Target, a macro domain-containing protein from an unclassified member of the Kyanoviridae: MKIVSGDLIKLAEEGCFDVIFHGCNCFHVMGGGIARQLADKYPQVARADKLSGYGDKNKLGTFSQVRVKASNGNIFTVKNVYTQYRPSYGNDVFVYGAFKEFLDLQVDYLSCMTIPKSRPKERLGFPMIGAGLAGGDWSRILPMIEDFANQVEEYADVTIVEYLPNT

Starting binder, a 63-residue minibinder: EDLLLIELVDLNAEMIENFYLFKKYKKEGAEQKIIDAPFNKFLELKKKYDEVYEERQKKLAAQ

Structure prediction before any mutation:
């Protein structure tokens, strides 16, 4: 697993990732952080989310997804990961159990997908998911991603992209 | 246009959906044939994915 500084969306547009993730609420709101940036640039991200149930707690631990195409022709998938119920901020709203359930589903999927030969590993890009407006504890979330990365090491390369406001 | 890459992305999305249904029905304790239907579809799609993947690799190698 790698941790790099940068802009997750720009790196995906440059062809660094096959799949990127971001945290979503269950109420169809993409008003802040990386979710807003994705919805503004790729409206199909918000449209994919709106196909899911409004205010449906059963979405927690699940996801929606959509293929996007950057202006340079690069293609990547965006996964809307339902890690919080309400579209709020400043209140411990991140649901760790939902994120764990999502990660466990990805482990099972990737392990069943494997042809163990010449197929290149899937390149997965994570933001500092849950640590921003969701009020999650990054010291708790980071180990969850590290454990996931270890479980899928044969099938995928996991990168965390940290937004750092210096250098 | 890379039409085979688009097909691979679309096949992968359908595979994920069927795999999710398989896990959901298994967790809910559904009848075995209800559980097996999405898993058998996943295996069918995986076979198609592998065939398209190999075709694309041959085309890339010919360039």
């Amino acid at each position: 697993m790698k941790i790099v500084s940068g802009d997750l969306i720009k790196l995906a547009e440059e062809g660094c990732f096959d799949v990127i993730f971001h945290g979503c609420n269950c109420f169809h709101v993409m008003g802040g952080g990386i979710a807003r940036q994705l919805a503004d640039k790729y409206p199909q991200v918000a449209r994919a989310d709106k196909l899911s149930g409004y205010g449906d707690k059963n979405k927690l631990g699940t996801f929606s997804q959509v293929r996007v195409k950057a202006s340079n022709g690069n293609i990547f998938t965006v996964k809307n990961v339902y890690t919080q119920y309400r579209p709020s901020y400043g209140n411990d709203v991140f649901v760790y159990g939902a994120f764990k359930e999502f990660l466990d589903l990805q482990v099972d999927y990737l392990s069943c997908m494997t042809i163990p030969k010449s197929r290149p590993k899937e390149r997965l890009g994570f933001p500092m998911i849950g640590a921003g407006l969701a009020g999650g504890d990054w010291s708790r979330i980071l180990p969850m991603i590290e454990d996931f990365a270890n479980q899928v090491e044969e099938y995928a390369d996991v990168t965390i992209v940290e937004y750092l406001p210096n250098t | 246009e890379d039409l085979l890459l688009i097909e691979l992305v679309d096949l992968n999305a359908e595979m994920i959906e069927n795999f999710y249904l398989f896990k959901k029905y298994k967790k809910e304790g559904a009848e075995q044939k209800i559980i097996d239907a999405p898993f058998n579809k996943f295996l069918e799609l995986k076979k198609k994915y592998d065939e398209v993947y190999e075709e694309r690799q041959k085309k890339l190698a010919a360039q």

The site on the target combines a helical stretch, including L105, D108, Y109, C112 and M113, with strands carrying F63, Q65 and R67 and a loop carrying R119. The binder's first helix lies across the strands and the helical stretch, and its second helix runs past M113 to the loop. Nothing here is measured in a lab: the structures and the effect of each change all come from computer prediction. Each variant changes the binder and is compared with the template, the best design up to that point.

Variant 1 combines D10G, F19W and K23E in the first helix, and computed binding goes down sharply. In the template, D10 forms a salt bridge with target R67, F19 rests on target L105, D108, Y109 and C112, and K23 pairs with target D108. Glycine removes one charge pair, glutamate would face a like charge, and tryptophan needs more room. The variant has no reliable predicted placement, so these explanations are inferences.

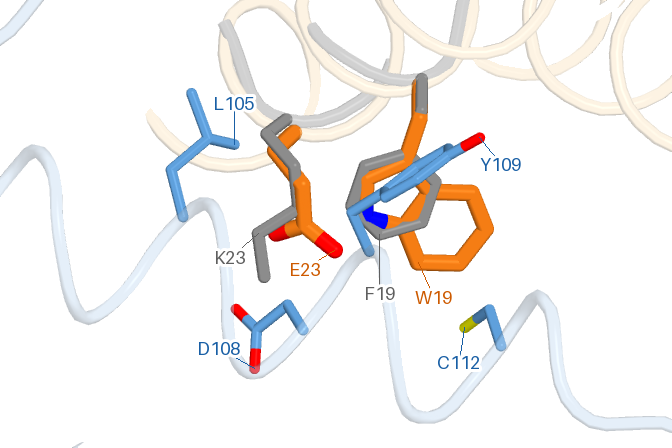
F19W and K23E overlaid on the template pose near target L105, D108, Y109 and C112, with old side chains gray, new ones orange and target residues blue. In every panel, a dashed line is a polar contact in that particular model; the text counts only contacts that most of the models share.

With E1W, N12Y and M15R, variant 2 sends computed binding far down. E1, at the binder's tip, pairs with target K69, while in the first helix N12 hydrogen-bonds to target Y109 and M15 lies against target M113. A bulky ring may not fit at position 12, and arginine puts a charge into a nonpolar contact, but no dependable pose emerges to check either idea.

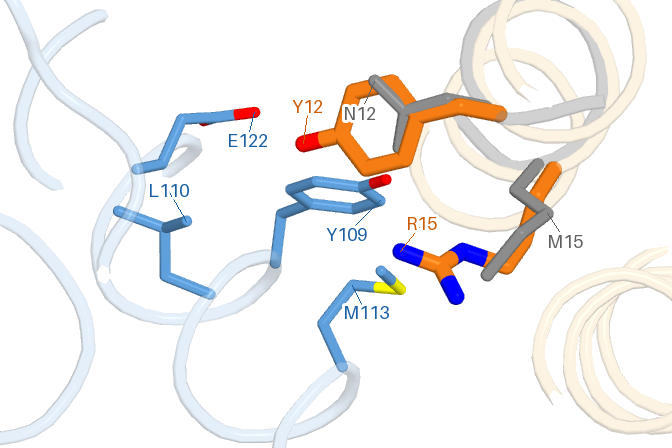
N12Y and M15R overlaid on the template pose near target Y109, M113 and E122.

Variant 3 carries E1L, L5W and D10E, and computed binding again goes down steeply. Binder L5 only grazes target I75, and where the larger tryptophan would go is uncertain. Glutamate preserves the charge facing target R67 but lengthens its reach, while leucine cannot pair with target K69. The loss cannot be assigned to any one change.

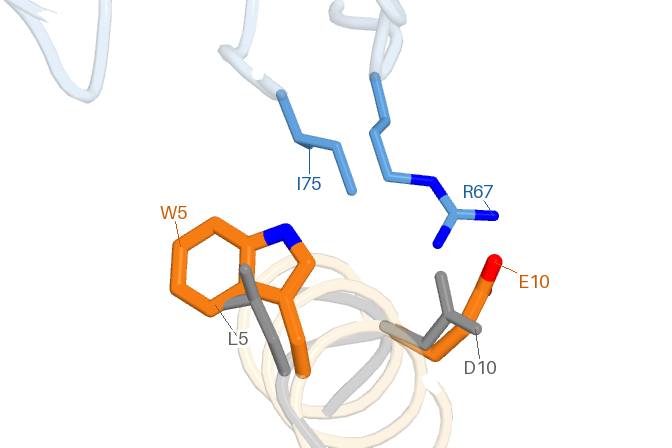
D10E and L5W overlaid on the template pose near target R67 and I75.

E1Q, Y20E and F42I together take computed binding far down in variant 4, which finds no convincing placement. Binder Y20 ordinarily covers target T62 and L105, and F42 reaches from the second helix to target Y109 and C112. Replacing these rings with an acid and a shorter branched side chain plausibly leaves the nonpolar patch less well covered. The binder's tip also loses its charge.

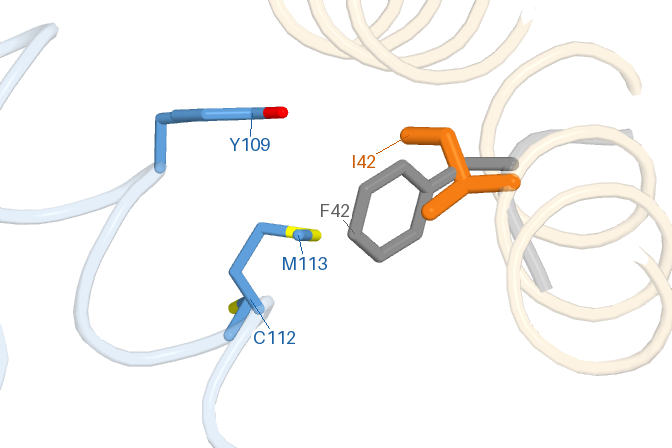
F42I overlaid on the template pose near target Y109, C112 and M113.

Variant 5 makes E1K, F19M and Y20F, and computed binding goes down by a wide margin. The two helix changes are mild: methionine remains nonpolar, and phenylalanine lacks only the hydroxyl of tyrosine. Both face target L105, where shape may matter, while the new lysine brings a like charge toward target K69. The modelled complex is too uncertain to separate these effects.

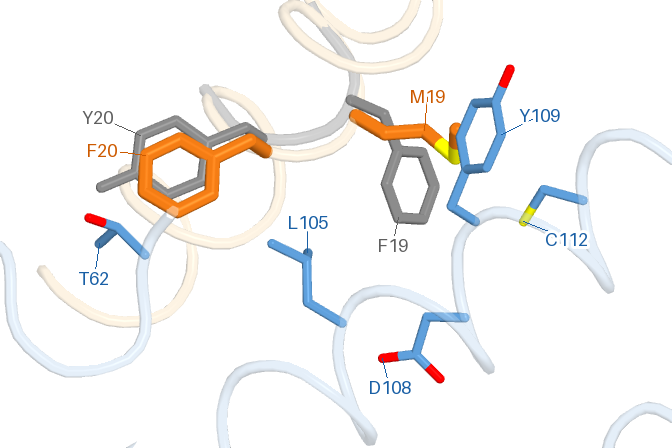
F19M and Y20F overlaid on the template pose near target T62, L105, Y109 and C112.

For variant 6, with I6T, I16L and Y20D, computed binding goes down heavily. Binder I6 only brushes target R67 and I75, whereas I16 sits against the rings of target F63 and Y109. No new contacts can be trusted, but a short, charged aspartate seems a poor substitute for the Y20 ring over target L105.

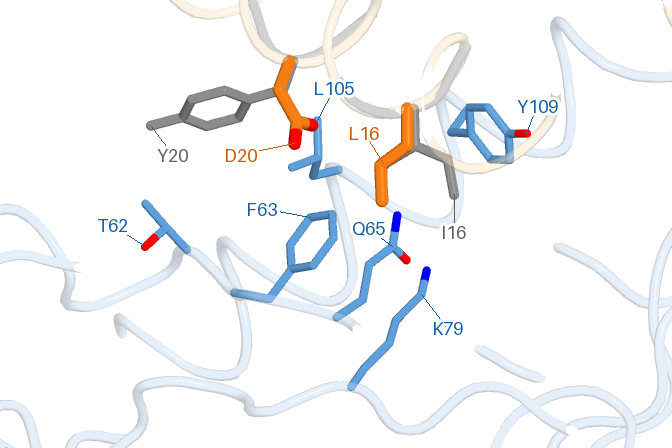
I16L and Y20D overlaid on the template pose near target T62, F63, L105 and Y109.

Variant 7 makes the single change F42E, and computed binding goes down sharply, with no credible pose. The template's phenylalanine meets target Y109 and C112, neither of which offers a positive charge to a glutamate. This isolated result suggests that an acid is unwelcome here, either at the interface or in the packing of the binder's own helices.

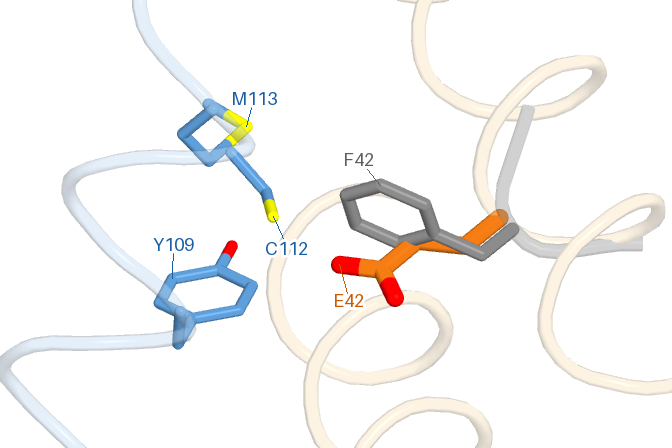
F42E overlaid on the template pose near target Y109, C112 and M113.

In variant 8, E1K, I16L and F19M bring computed binding far down. Positions 16 and 19 stay nonpolar, but both side chains change shape where they normally meet target Y109, and the tip again reverses its charge. The pose is unreliable, and it remains unclear whether the altered shapes or the charge matter more.

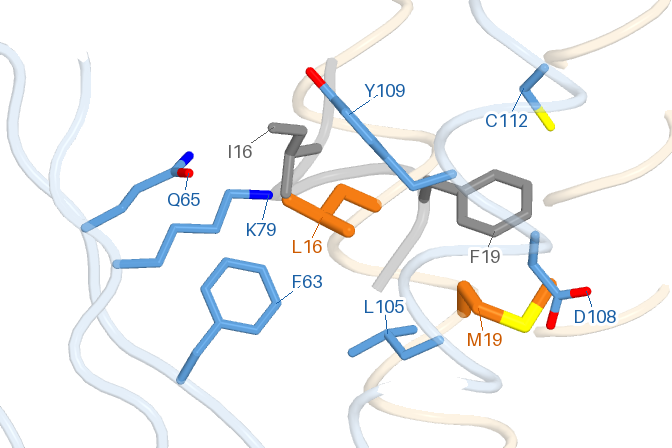
I16L and F19M near target F63, L105, Y109 and C112.

Variant 9 introduces M15K, Y20R and Y49F, and computed binding goes down a long way. In the template, M15 touches target M113, Y20 covers target T62 and L105, and Y49 in the second helix leans on target M113 and R119. The variant's placement is unresolved, though two new positive charges at largely nonpolar contacts are likelier causes than the missing hydroxyl.

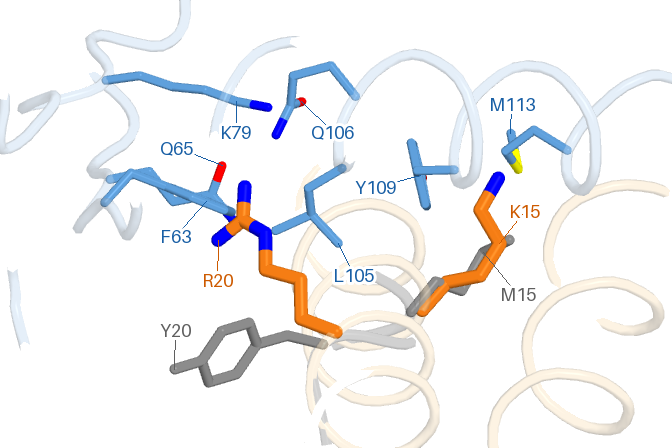
Y20R and M15K overlaid on the template pose near target F63, L105, Y109 and M113.

D10M is the only change in variant 10, and computed binding goes down steeply. Methionine cannot reproduce the salt bridge from aspartate to target R67. Since this change alone leaves the binder without a well-defined position, that charge pair probably helps anchor the first helix to the target's strands.

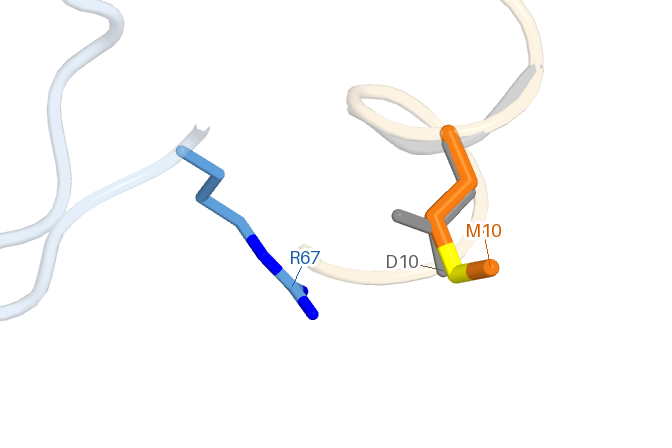
D10M overlaid on the template pose near target R67.

Variant 11 combines I16N, D50K and Y53S, taking computed binding far down and leaving the pose in doubt. Asparagine puts a polar group where isoleucine meets target F63 and Y109. On the second helix, lysine would repel target R119, the salt-bridge partner of D50, and serine is too small to cover target R119 and P120 as Y53 does. Any of these could contribute.

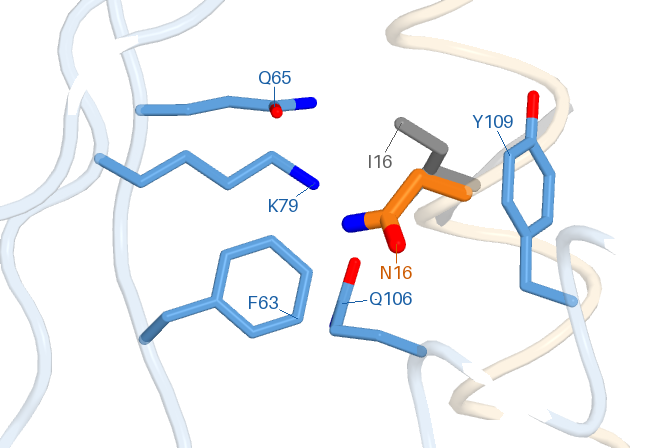
I16N overlaid on the template pose near target F63, Q65 and Y109.

With Y20L, D50E and Y53F in variant 12, computed binding goes down clearly, though less than in the preceding variants. Leucine keeps a nonpolar side chain for target L105, glutamate keeps an acid for target R119, and phenylalanine keeps a ring for target R119 and P120. That retained chemistry may soften the loss, although the placement is still uncertain.

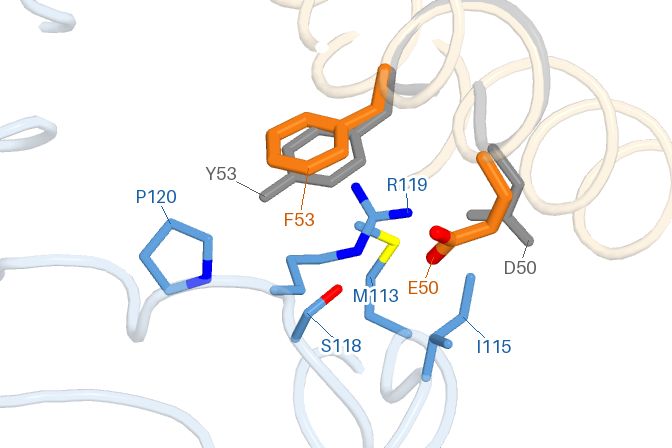
Y53F and D50E overlaid on the template pose near target M113, R119 and P120.

Variant 13 carries I16V, F19L and K27R, and computed binding goes down sharply. Arginine could in principle keep the salt bridge from binder K27 to target E101. Valine and leucine, however, shrink two side chains that rest on target Y109. Thinner packing is a reasonable explanation, with no trustworthy pose to confirm it.

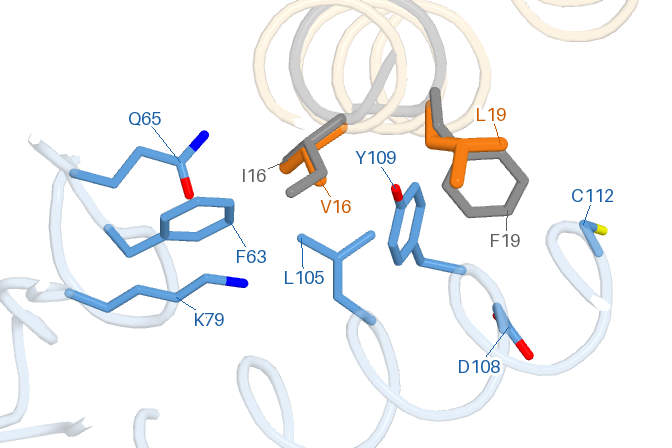
F19L and I16V overlaid on the template pose near target F63, L105, Y109 and C112.

D10F, M15R and D50G make up variant 14, for which computed binding goes far down. The changes remove the acids that pair with target R67 and R119 and put a charge beside target M113. Glycine may also loosen the second helix. The complex is poorly defined, as it is when D10 alone loses its charge.

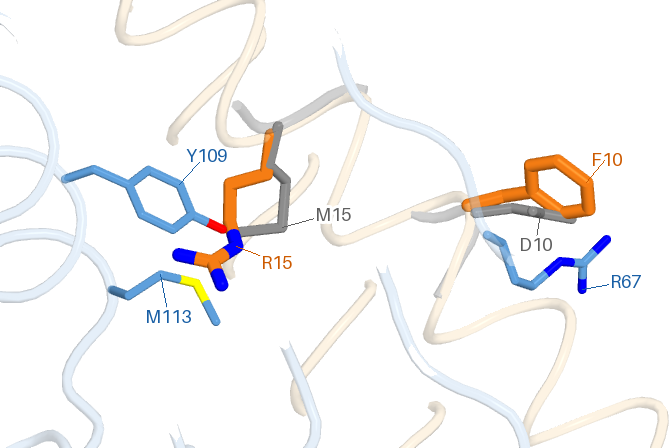
M15R and D10F overlaid on the template pose near target R67, Y109 and M113.

Variant 15 makes D10N alone, and computed binding goes down steeply, again without a dependable pose. Asparagine is nearly the size and shape of aspartate and can still hydrogen-bond, but it is neutral. The result suggests that target R67 needs the negative charge itself, and that a merely polar partner is not enough.

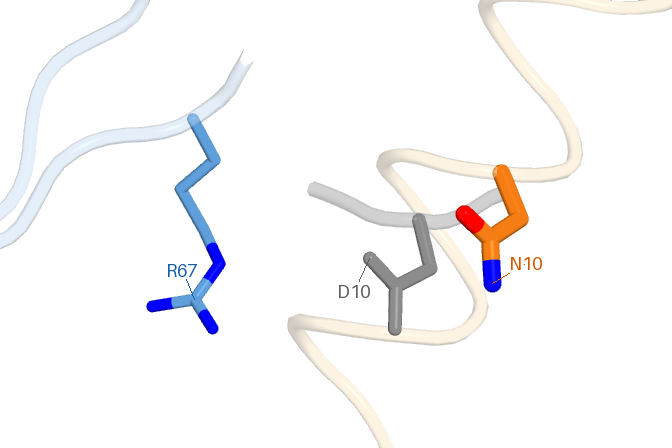
D10N near target R67.

Variant 16 makes A13L alone, and computed binding goes up sharply. The alanine, in the first helix, scarcely reaches target Q65. Leucine lies against target Q65, V66, R67 and T77, and the residue gains a backbone hydrogen bond to Q65, so it appears to fill unused space over the strands. The gain comes even though binder F19 loses touch with target L105, and binder F42 with target Y109 and C112. This variant becomes the template.

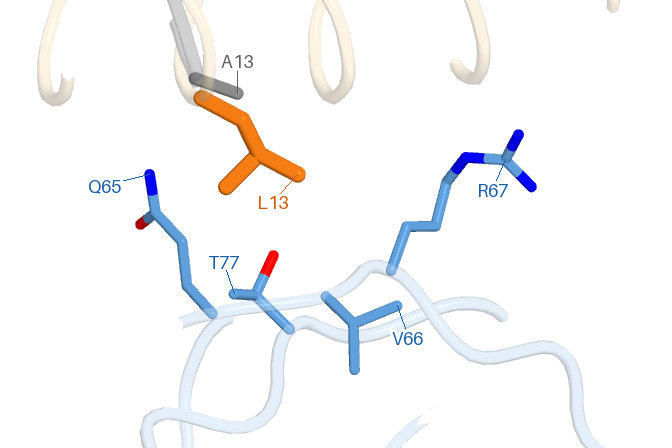
A13L near target Q65, V66, R67 and T77.

Variant 17 adds F19A, F42W and D50Q, and computed binding goes down heavily. In this template, F19 covers target D108, Y109 and C112, F42 rests on target M113, and D50 only skims target T114 and P116. Alanine removes a broad contact surface and tryptophan may crowd its neighbours, but no reliable placement shows which matters. The template keeps A13L alone.

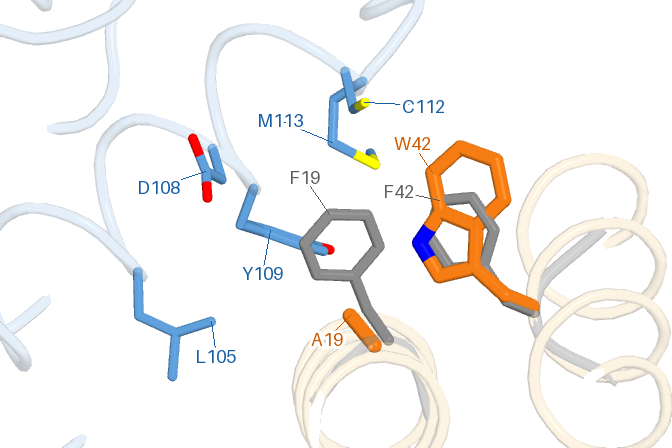
F19A and F42W overlaid on the template pose near target D108, Y109, C112 and M113.

Variant 18 adds E1M, I16F and E31D, and computed binding goes up clearly. Where isoleucine touches target F63, Q65 and Y109, phenylalanine keeps F63 and Y109 and extends to target K79, F102, L105 and Q106. Methionine gives up the salt bridge to target K69, and binder position 31, in a loop, has no lasting target contact before or after. The ring filling a partly aromatic pocket is the likeliest source of the gain, though no variant isolates it.

Elsewhere, binder N12 gains a backbone hydrogen bond to target Y109 and a hydrogen bond to target E122. Binder I6 settles against target R67 as L13 leaves it, and binder Y49 loses a hydrogen bond to target R119. All three changes are carried forward.

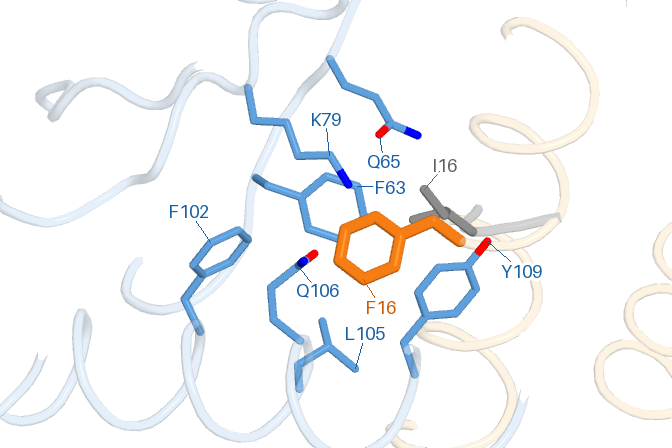
I16F near target F63, K79, F102, L105, Q106 and Y109.

Variant 18 is the best design overall. It differs from the start by E1M, A13L, I16F and E31D, and it has a confidently modelled interface and far higher computed binding.

Final binder: MDLLLIELVDLNLEMFENFYLFKKYKKEGADQKIIDAPFNKFLELKKKYDEVYEERQKKLAAQ

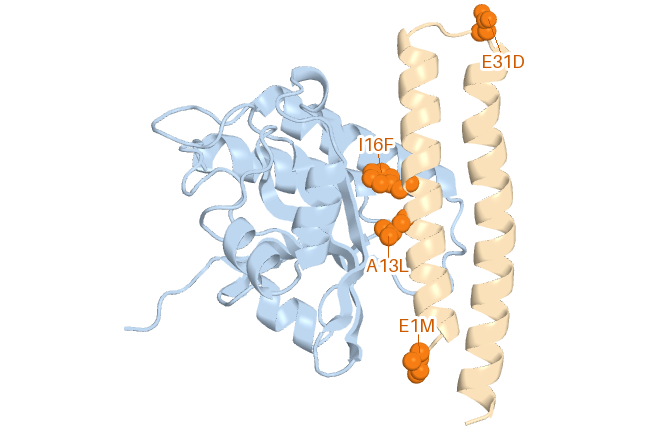
The whole final complex, with the target pale blue, the binder pale orange and the side chains that differ from the start as orange spheres.

The predictions favor a binder whose first helix fills the surface between the target's strands and its helical stretch. Leucine at binder position 13 suits target Q65, V66 and T77, and is the only gain traced to a single change. Phenylalanine at position 16 appears to suit the pocket around target F63, F102 and Y109. Binder F19, Y20, M15 and F42 supply rings and nonpolar bulk over target L105, Y109, C112 and M113, while N12 provides hydrogen bonds.

Around this core, the predictions favor matched charges: aspartate at binder position 10 for target R67, with less direct support for lysine at 23 facing target D108 and an acid at 50 facing target R119. The salt bridge from position 1 is dispensable in the final design. The clearest things to avoid are neutralizing D10 and placing an acid at position 42. Smaller side chains at 16 and 19, and charges at 15 and 20, also accompany lower computed binding, although they appear only alongside other changes.